Q: The target is the Panacea domain-containing protein from Actinoplanes, with this sequence: MTASAHDIAAEIRRRLPGVGKKKLHKLLYYAHGHHLADLGTPLFSENVRAWRMGPVVGSLWQEEDRGEPAPEPHELGEAELNSIGYTISRYGNLTGNDLERFSHTEEPWIVSRRSYAEGGSDRISNDLIRDFFRRIDEDDDEAGAPREVIRDWLSATRPSANPPLGTPTSREALVARLSVA
The binder is a 72-residue minibinder, and it starts as: MSESQERLEAIADMFYEELEEYEGGNSREKVIAIMATRNKAEAIFSIENASEEEKSLFSDLINYFYEKFLGE

Predicted complex (target, then binder):
């Protein structure tokens, strides 16, 4: 019996009170992906959609936006709770913007977004999600975001008030350079 | 030793401690750990309230660990 995204979201909100809507949906996506990779079955039955802000559970987002009442909650089993706990432990200290940027560099969103731009559905299939998450679990460096993209993203958040420092070769060199500033 | 220097050294220590367990990990795990540690350091050390110079040094420290940990 596959859980509802409503039930998963309720559990995430219980563990992370005040979590924003964008971050919630990214955590839903990552929990779903790890569940698919580990157990071969979906964490929830609703479709994941490749929106501009990254993967979301579109039906849940839209129902909440319209103020529609949530269905009666079902208790979650150990497998669902483990996937949620793992996901919060791994990703919970990332912001919604961090997770959005991360997802934009990953195959499930990229492929589905391209399909949507070509007139297809924005749905991200569970097979695509499962296969990607299995590849990152298998330590496949090409499955993750390219290093150049991540470096550019980190550099784009740097204040422009000071010139960039070079890369220090040791902790002592880093501290020495910072103490001169 | 200035208060600013002590804070930046504490942040560097946090990065070394938080990232130690990921030395054998793949690139994705290392990137996630760096991003998570950055966010933790920002909160604990109130970087949003820091001077523009300190913010720039913090950013350089992030880039240092990024390049060191990912082999550049």
């Amino acid at each position: 019996m596959t859980a509802s995204a409503h039930d998963i979201a309720a559990e995430i909100r219980r563990r992370l009170p005040g979590v924003g809507k964008k971050k919630l949906h990214k955590l839903l996506y990552y929990a779903h992906g790890h569940h698919l990779a580990d157990l071969g079955t979906p964490l929830f039955s609703e479709n994941v959609r490749a929106w501009r802000m990254g993967p979301v559970v579109g039906s849940l987002w839209q129902e909440e936006d319209r103020g529609e009442p949530a269905p009666e909650p079902h208790e979650l089993g150990e497998a669902e709770l483990n996937s949620i706990g793992y996901t919060i432990s791994r990703y919970g200290n990332l912001t919604g913007n961090d997770l959005e940027r991360f997802s934009h560099t990953e195959e499930p969103w990229i492929v589905s977004r391209r399909s949507y731009a070509e007139g297809g559905s924005d749905r991200i299939s569970n097979d695509l999600i499962r296969d990607f998450f299995r590849r990152i679990d298998e330590d496949d460096d090409e499955a993750g975001a390219p290093r150049e993209v991540i470096r550019d993203w980190l550099s784009a958040t740097r204040p422009s008030a000071n010139p960039p420092l070079g890369t220090p070769t040791s902790r002592e060199a880093l501290v020495a350079r910072l103490s001169v500033a | 030793m200035s208060e600013s220097q002590e804070r930046l050294e504490a942040i560097a220590d946090m990065f070394y401690e938080e990232l130690e367990e990921y030395e054998g990990g793949n690139s994705r795990e290392k990137v996630i750990a760096i991003m998570a540690t950055r966010n933790k350091a920002e909160a604990i050390f109130s970087i949003e309230n820091a001077s523009e110079e300190e913010k720039s040094l913090f950013s350089d420290l992030i880039n240092y660990f990024y390049e060191k940990f990912l082999g550049e």
Every structure here is modelled, and every effect on binding is a computed judgement, drawn from how a structure prediction model rates the interface; nothing is measured.
The first trial is Asn26→Pro + Asn63→Glu. Asn26 lies in the loop before the binder's helix 2, where its side chain hydrogen-bonds to the backbone of the target's Ile136 and rests against the target's Asp139. Asn63, on helix 3, has no lasting contact with the target. Could this pair give the binder a tighter hold on the target?

A: No, a much looser hold is predicted, and the starting design stays the reference. The model no longer places the binder with any confidence, so there are no new contacts to read. Proline's side chain cannot hydrogen-bond as asparagine's does, which may matter here, but the two changes come together and the blame can't be divided.

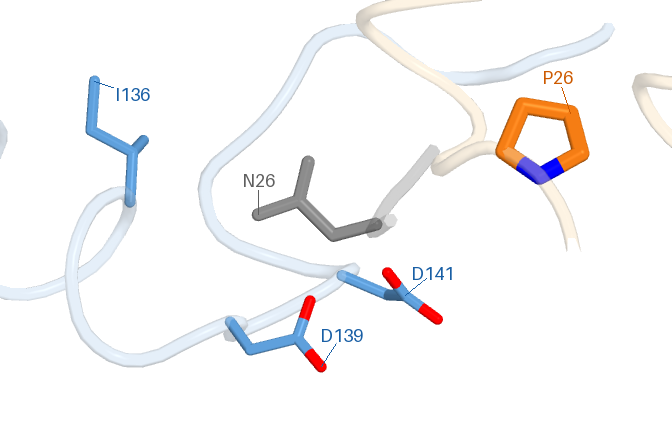
Asn26→Pro laid onto the earlier design's pose, with the old side chain gray, the new one orange and the target's Ile136, Asp139 and Asp141 blue. Here and below, any dashes link polar atoms that lie close in one sampled model; only those that persist from model to model count as bonds in the text.

Q: Next is Tyr64→Phe + Glu72→Gln. Tyr64, on helix 3, sits against the target's Pro168 and Leu174. Glu72 is the binder's last residue and only grazes the target's Arg147. Would you keep this variant or drop it?

A: Either way; predicted binding hardly shifts, and the reference is unchanged. Phe64 covers the same Pro168 and Leu174, while Gln72 loses its faint contact. The likely reason is that Tyr64 works through its aromatic ring, since its hydroxyl has no hydrogen bond to the target to lose.

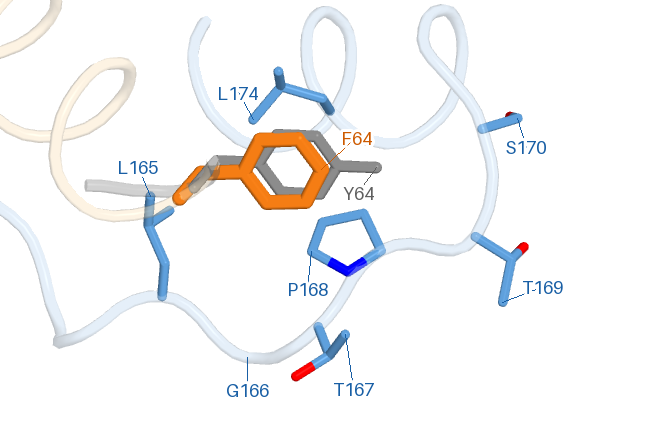
Tyr64→Phe beside the target's Pro168 and Leu174.

Q: Take Leu70→His, near the end of helix 3. Leu70's backbone hydrogen-bonds to the target's Arg147, but its side chain has no listed contact. Does the change improve complementarity at the interface with the target?

A: No, predicted binding is about the same, so the reference stands. The backbone hydrogen bond survives, and the histidine side chain now lies against Arg147. That extra contact probably adds little because a histidine, which may itself carry some positive charge, is no natural partner for an arginine.

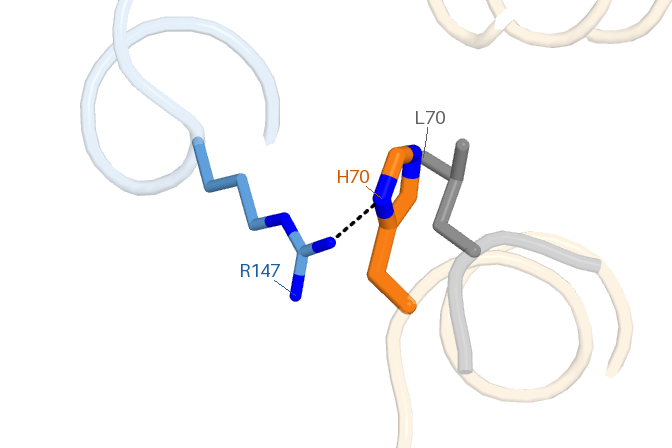
Leu70→His beside the target's Arg147.

Q: Suppose Ser27→Thr + Ser59→Phe were introduced into the binder. Ser27 opens helix 2 and makes slight contact with the target's Asp141. Ser59, on helix 3, just reaches the target's Arg158. What would happen to binding?

A: It would likely improve by a large margin, and both changes carry forward into a new reference. Thr27 hydrogen-bonds to Asp141 and touches Ala143, Pro146 and Arg147. Phe59 spreads over Leu154, Thr157, Arg158 and Pro159. A plausible reason is the added nonpolar surface, most of it from the phenylalanine, though the trial doesn't separate the two.

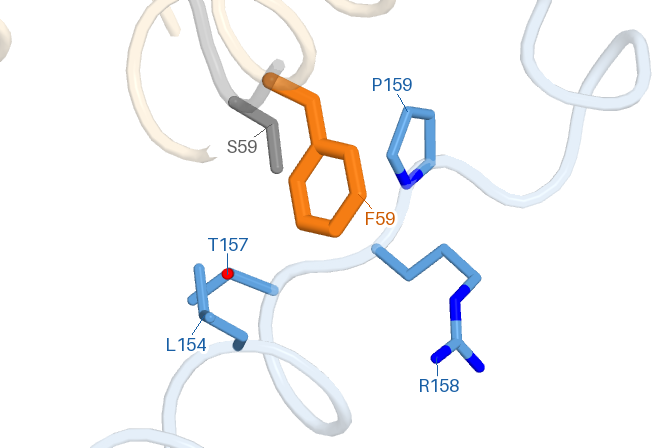
Ser59→Phe beside the target's Leu154, Thr157, Arg158 and Pro159.

Q: With those two in place, consider Arg28→Glu. Arg28 is on helix 2, where it forms a salt bridge with the target's Glu106, hydrogen-bonds to Tyr91 and lies against Ile136 and Pro146. It is also near the target's Arg90, a matching positive charge. Could the swap tighten the hold?

A: No, a far looser hold is predicted, and the reference keeps Arg28. The model finds no pose it trusts. Glutamate might have suited Arg90, but it would face Glu106 with the same charge, and losing that salt bridge is the likelier problem.

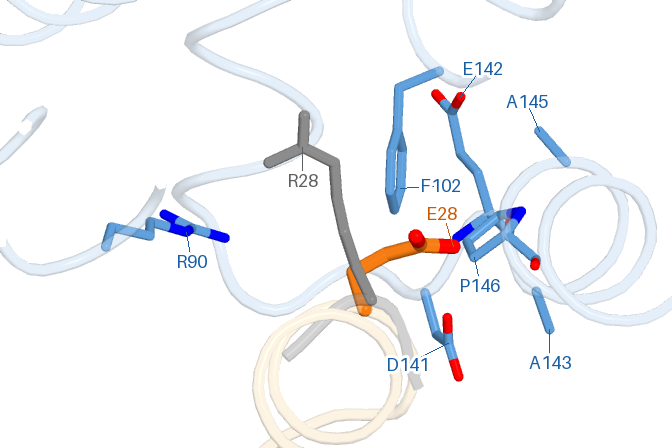
Arg28→Glu laid onto the earlier design's pose, near the target's Arg90 and Pro146.

Q: Now Leu8→Glu + Glu52→Arg. Leu8, on helix 1, sits against the target's Leu178. Glu52, at the start of helix 3, rests on the target's Ala161. Keep the variant or drop it?

A: Drop it; predicted binding suffers badly, and the reference is unchanged. Glu8 has no lasting contact with the target, while Arg52 still rests on Ala161. Putting a charge where a leucine met another leucine is the probable fault, though the changes aren't tested apart.

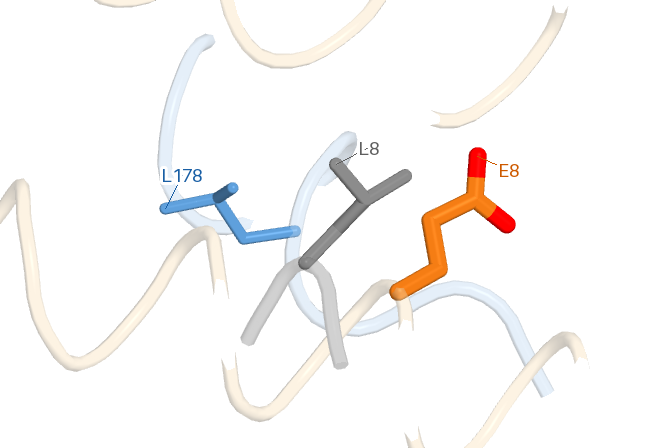
Leu8→Glu beside the target's Leu178.

Q: Next, Asn63→Ser alone. In the current reference, Asn63 on helix 3 does touch the target, resting against Thr167. Does a serine there improve complementarity?

A: Yes, binding is predicted to improve, and Ser63 joins the reference. The contacts don't explain why. Ser63 makes only slight contact with Leu154 and Thr167, and several contacts elsewhere disappear, including the hydrogen bond from Arg28 to the target's Tyr91. The smaller side chain may simply fit more easily.

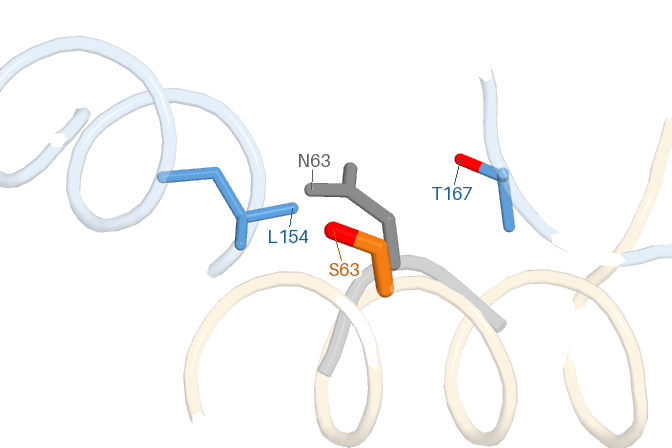
Asn63→Ser beside the target's Leu154 and Thr167.

Q: Suppose Lys40→Leu were introduced. Lys40 is on helix 2 and has no lasting contact with the target. What would happen to binding?

A: It would probably weaken severely, so the reference keeps Lys40. The model loses confidence in where the binder sits. The contacts offer no explanation, since the lysine had none to lose. What can be said is that a residue without a target contact isn't automatically free to change.

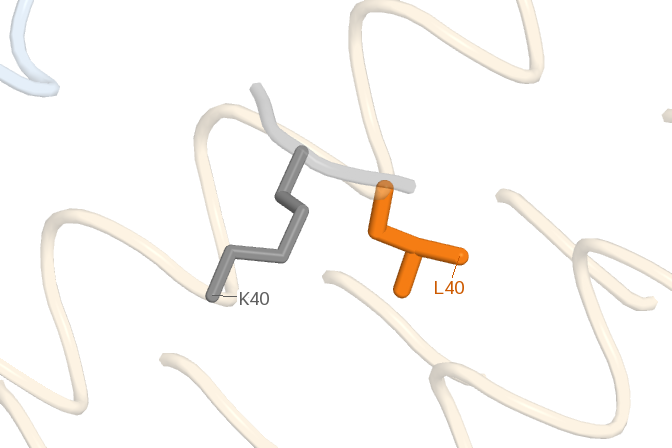
Lys40→Leu laid onto the earlier design's pose, with no target residue close enough to be drawn.

Q: Then Val31→Ala + Lys40→Leu + Leu70→Ile. Val31, on helix 2, fits against the target's Phe102, Pro146 and Ile150. Lys40 again touches nothing, and Leu70 still offers its backbone hydrogen bond to the target's Arg147. Could the three together give a tighter hold?

A: No, a much looser hold is predicted, and none of the three is carried forward. Once more there is no reliable pose. Lys40→Leu did the same damage alone, so it may account for this result too, which leaves the other two changes unjudged.

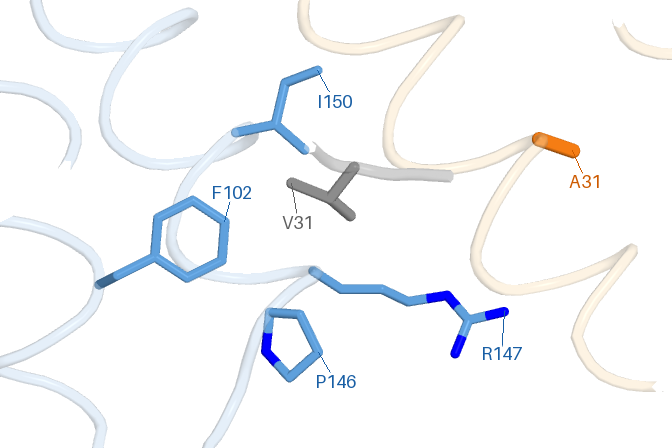
Val31→Ala laid onto the earlier design's pose, near the target's Phe102, Pro146 and Ile150.

Q: Here is Val31→Ala without the lysine change: Val31→Ala + Ile62→Val + Glu72→Gln. Val31 has the same three neighbors. Ile62, on helix 3, sits against the target's Trp153, and Glu72 now forms a salt bridge with the target's Arg151. Keep it or drop it?

A: Drop it; predicted binding is worse, and the reference stays put. Ala31 keeps Pro146 and Ile150 but loses Phe102. Val62 still meets Trp153, and Gln72 only brushes Arg151. The smaller alanine and the lost salt bridge both look like plausible causes, and the trial can't choose between them.

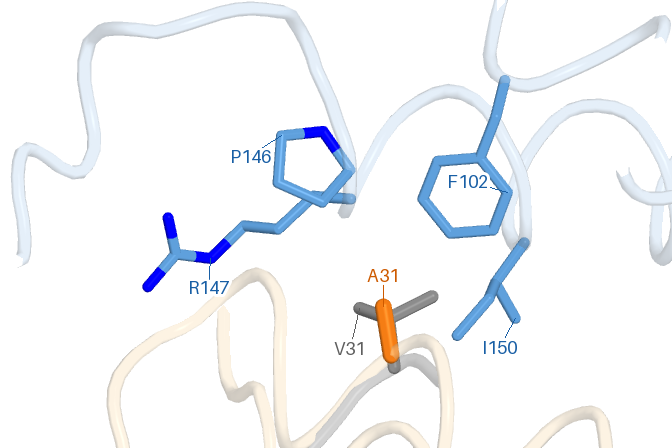
Val31→Ala beside the target's Phe102, Pro146 and Ile150.

Q: Now Glu29→Arg + Glu72→Gln. Glu29, on helix 2, is uncomfortably near the target's Asp139, negative beside negative. Glu72 has its salt bridge with Arg151. Does this pair improve complementarity?

A: No, binding is predicted to be far worse, and both glutamates stay in the reference. The model gives no dependable pose. On charge alone, an arginine should have suited Asp139, so the listed contact doesn't explain the result. The loss of the Glu72 salt bridge may contribute.

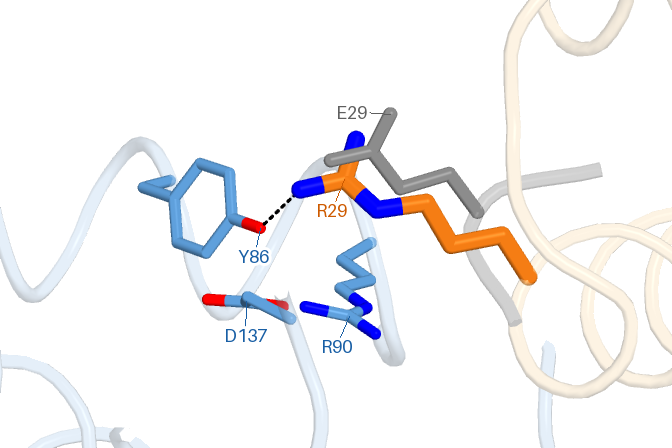
Glu29→Arg near the target's Tyr86, Arg90 and Asp137.

Q: Suppose Arg38→His were introduced on helix 2. Arg38 forms a salt bridge with the target's Asp98 and lies against Trp153. What would happen to binding?

A: It would probably weaken a great deal, so Arg38 remains. His38 reaches only the edge of the target's Leu154, and the salt bridge between the binder's Asp13 and the target's Arg171 also goes. The likely reason is that the shorter histidine gives up Trp153 and gains almost nothing in return.

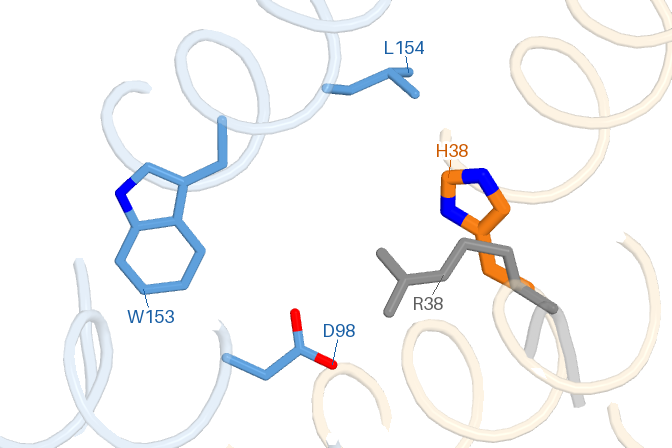
Arg38→His beside the target's Asp98, Trp153 and Leu154.

Q: The same position again, in Arg38→Tyr + Leu70→Ile. Arg38 has its salt bridge with Asp98 and its contact with Trp153; Leu70 has its backbone hydrogen bond to Arg147. Could this pair give a tighter hold?

A: Yes, a tighter hold is predicted, and both changes enter the reference. Tyr38 gives up the salt bridge but lies against Trp153 and Thr157. Ile70 keeps the backbone hydrogen bond and touches Arg147. Elsewhere, the binder's Glu29 now pairs with the target's Arg90. A large aromatic ring probably suits Trp153 well, though Ile70 may share the credit.

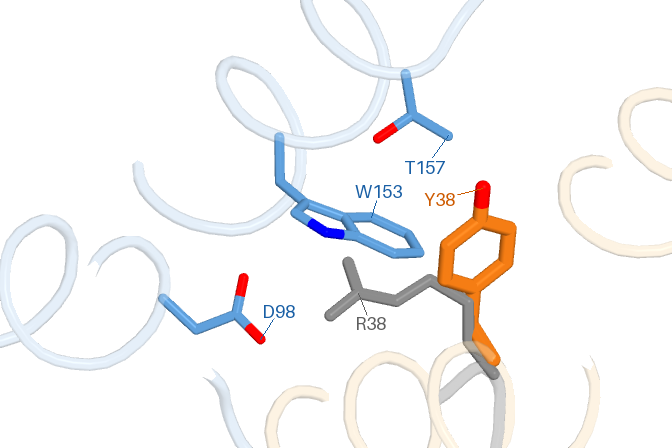
Arg38→Tyr beside the target's Asp98, Trp153 and Thr157.

Q: What about Val31→Ala + Tyr38→His? Val31 still sits among Phe102, Pro146 and Ile150, and Tyr38 covers Trp153 and Thr157. Keep the variant or drop it?

A: Drop it; predicted binding suffers heavily, and the reference is unchanged. The binder shifts in its pose. Ala31 keeps only Phe102, His38 keeps only Trp153, and the salt bridge from Glu29 to Arg90 breaks. Both new side chains are smaller than the old ones, which probably leaves the surface less well covered.

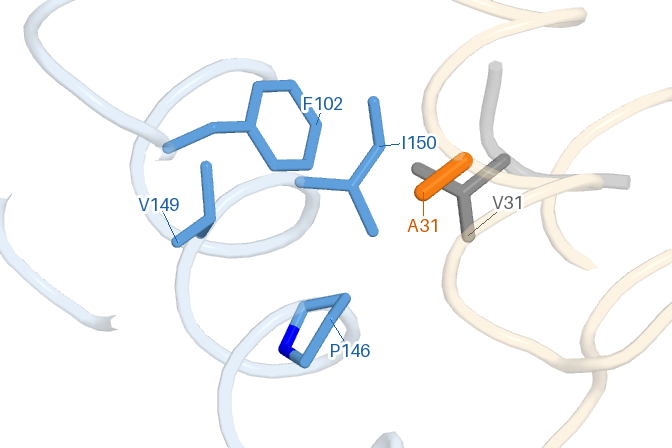
Val31→Ala beside the target's Phe102, Pro146 and Ile150.

Q: Next, Ile62→Leu on helix 3, where Ile62 meets the target's Trp153. Does it improve complementarity?

A: No, predicted binding is essentially unchanged, and the reference keeps Ile62. Leu62 still meets Trp153 and adds Leu154. The two side chains are equally greasy and the same size, which probably explains why the model hardly distinguishes them.

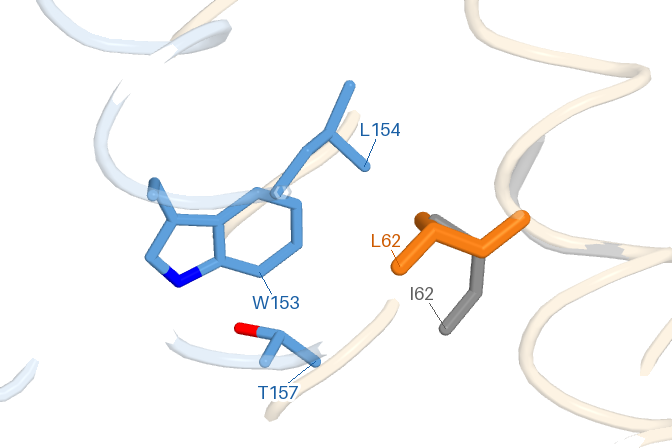
Ile62→Leu beside the target's Trp153 and Leu154.

Q: Suppose Ala36→Ser + Leu61→Ile + Glu72→Gln were introduced. Ala36, on helix 2, rests on the target's Asn93. Leu61, on helix 3, lightly touches Leu174 and Leu178. Glu72 now has only slight contact with Arg147 and Arg151. What would happen to binding?

A: It would likely improve, and all three changes carry forward. Ile61 settles against Leu178, Ser36 makes light contact with Asn93 and Leu94, and Gln72 still grazes Arg147. The binder's Tyr66 also gains a hydrogen bond to the target's Arg151. The firmer contact at Leu178 may help, but no single change can be credited.

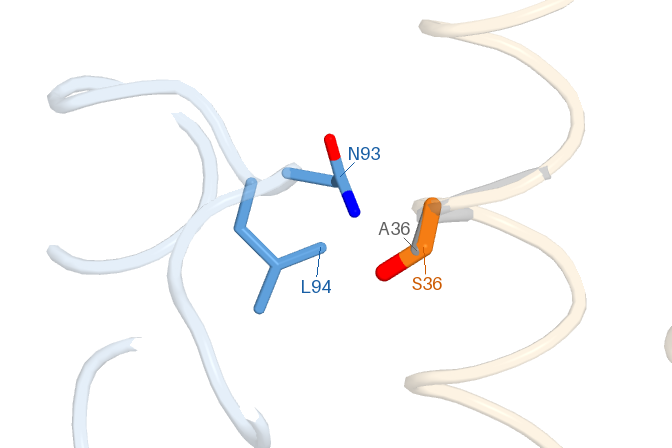
Ala36→Ser beside the target's Asn93 and Leu94.

Q: Then Asp60→Tyr on helix 3. Asp60 hydrogen-bonds to the target's Asn162 and forms a salt bridge with Arg177. Could a tyrosine there tighten the hold?

A: No, a far looser hold is predicted, and Asp60 stays. Tyr60 lies against Pro164 instead, the pose shifts, and the salt bridge between Glu29 and Arg90 is lost as well. The probable reason is that tyrosine carries no negative charge to pair with Arg177.

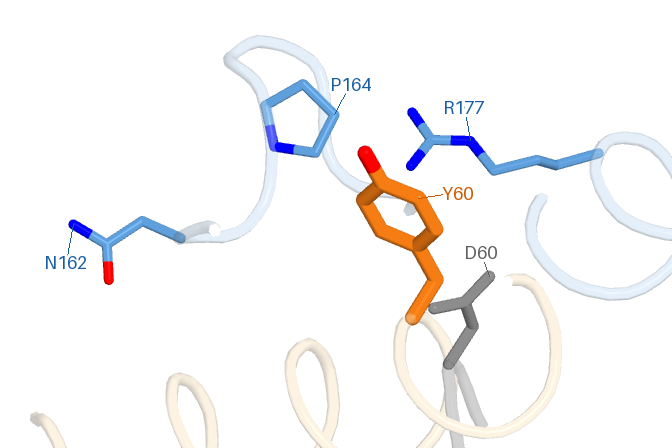
Asp60→Tyr beside the target's Asn162, Pro164 and Arg177.

Q: Which design comes out best, then?

A: The one holding Thr27, Ser36, Tyr38, Phe59, Ile61, Ser63, Ile70 and Gln72. It is predicted to bind far better than the starting design, and its modelled interface is confident. Its sequence is: MSESQERLEAIADMFYEELEEYEGGNTREKVIAIMSTYNKAEAIFSIENASEEEKSLFFDIISYFYEKFIGQ

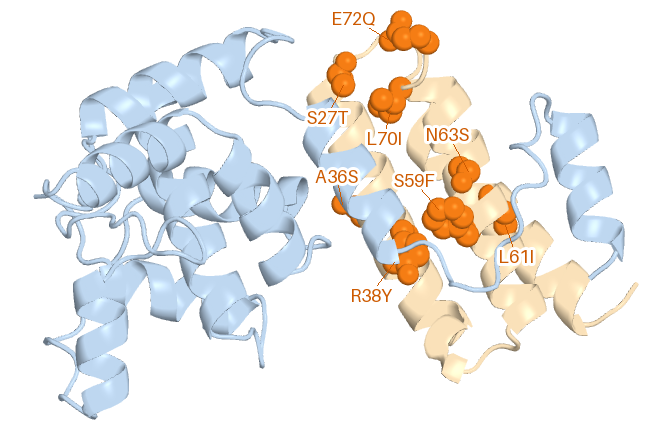
The whole final complex, with the target pale blue, the binder pale orange and the side chains that differ from the start shown as orange spheres.

Q: What does this target want from a binder?

A: The predictions favor a greasy core with well-matched charges around it. On helix 2, Val31 fills the space by Phe102, Pro146 and Ile150. Alanine there appears only in losing combinations, so the case for valine is suggestive. Position 38 favors a broad side chain over Trp153: tyrosine does well, if only tested alongside Ile70, arginine is workable, and histidine alone does badly.

On helix 3, Phe59 covers Leu154 through Pro159, though its gain is shared with Thr27. Position 62 accepts isoleucine or leucine against Trp153, and position 64 seems to need an aromatic ring, with or without the hydroxyl. Position 63 favors a small serine. On helix 1, Leu8 belongs against Leu178, and a charge there looks risky.

The charges should answer the target's own. Arg28 pairs with Glu106, and reversing it is costly. Asp60 pairs with Arg177, and replacing it with tyrosine is costly too. Glu29 can pair with Arg90, and arginine in its place fares badly, though only in a pair.

Some positions need caution for less obvious reasons. Lys40→Leu fails alone with no contact to explain it, and proline at 26 is suspect but was never isolated. Position 70 is more forgiving, since its backbone supplies the hydrogen bond to Arg147 in the leucine, histidine and isoleucine versions. Gln72 appears in both better and worse combinations, so it settles little.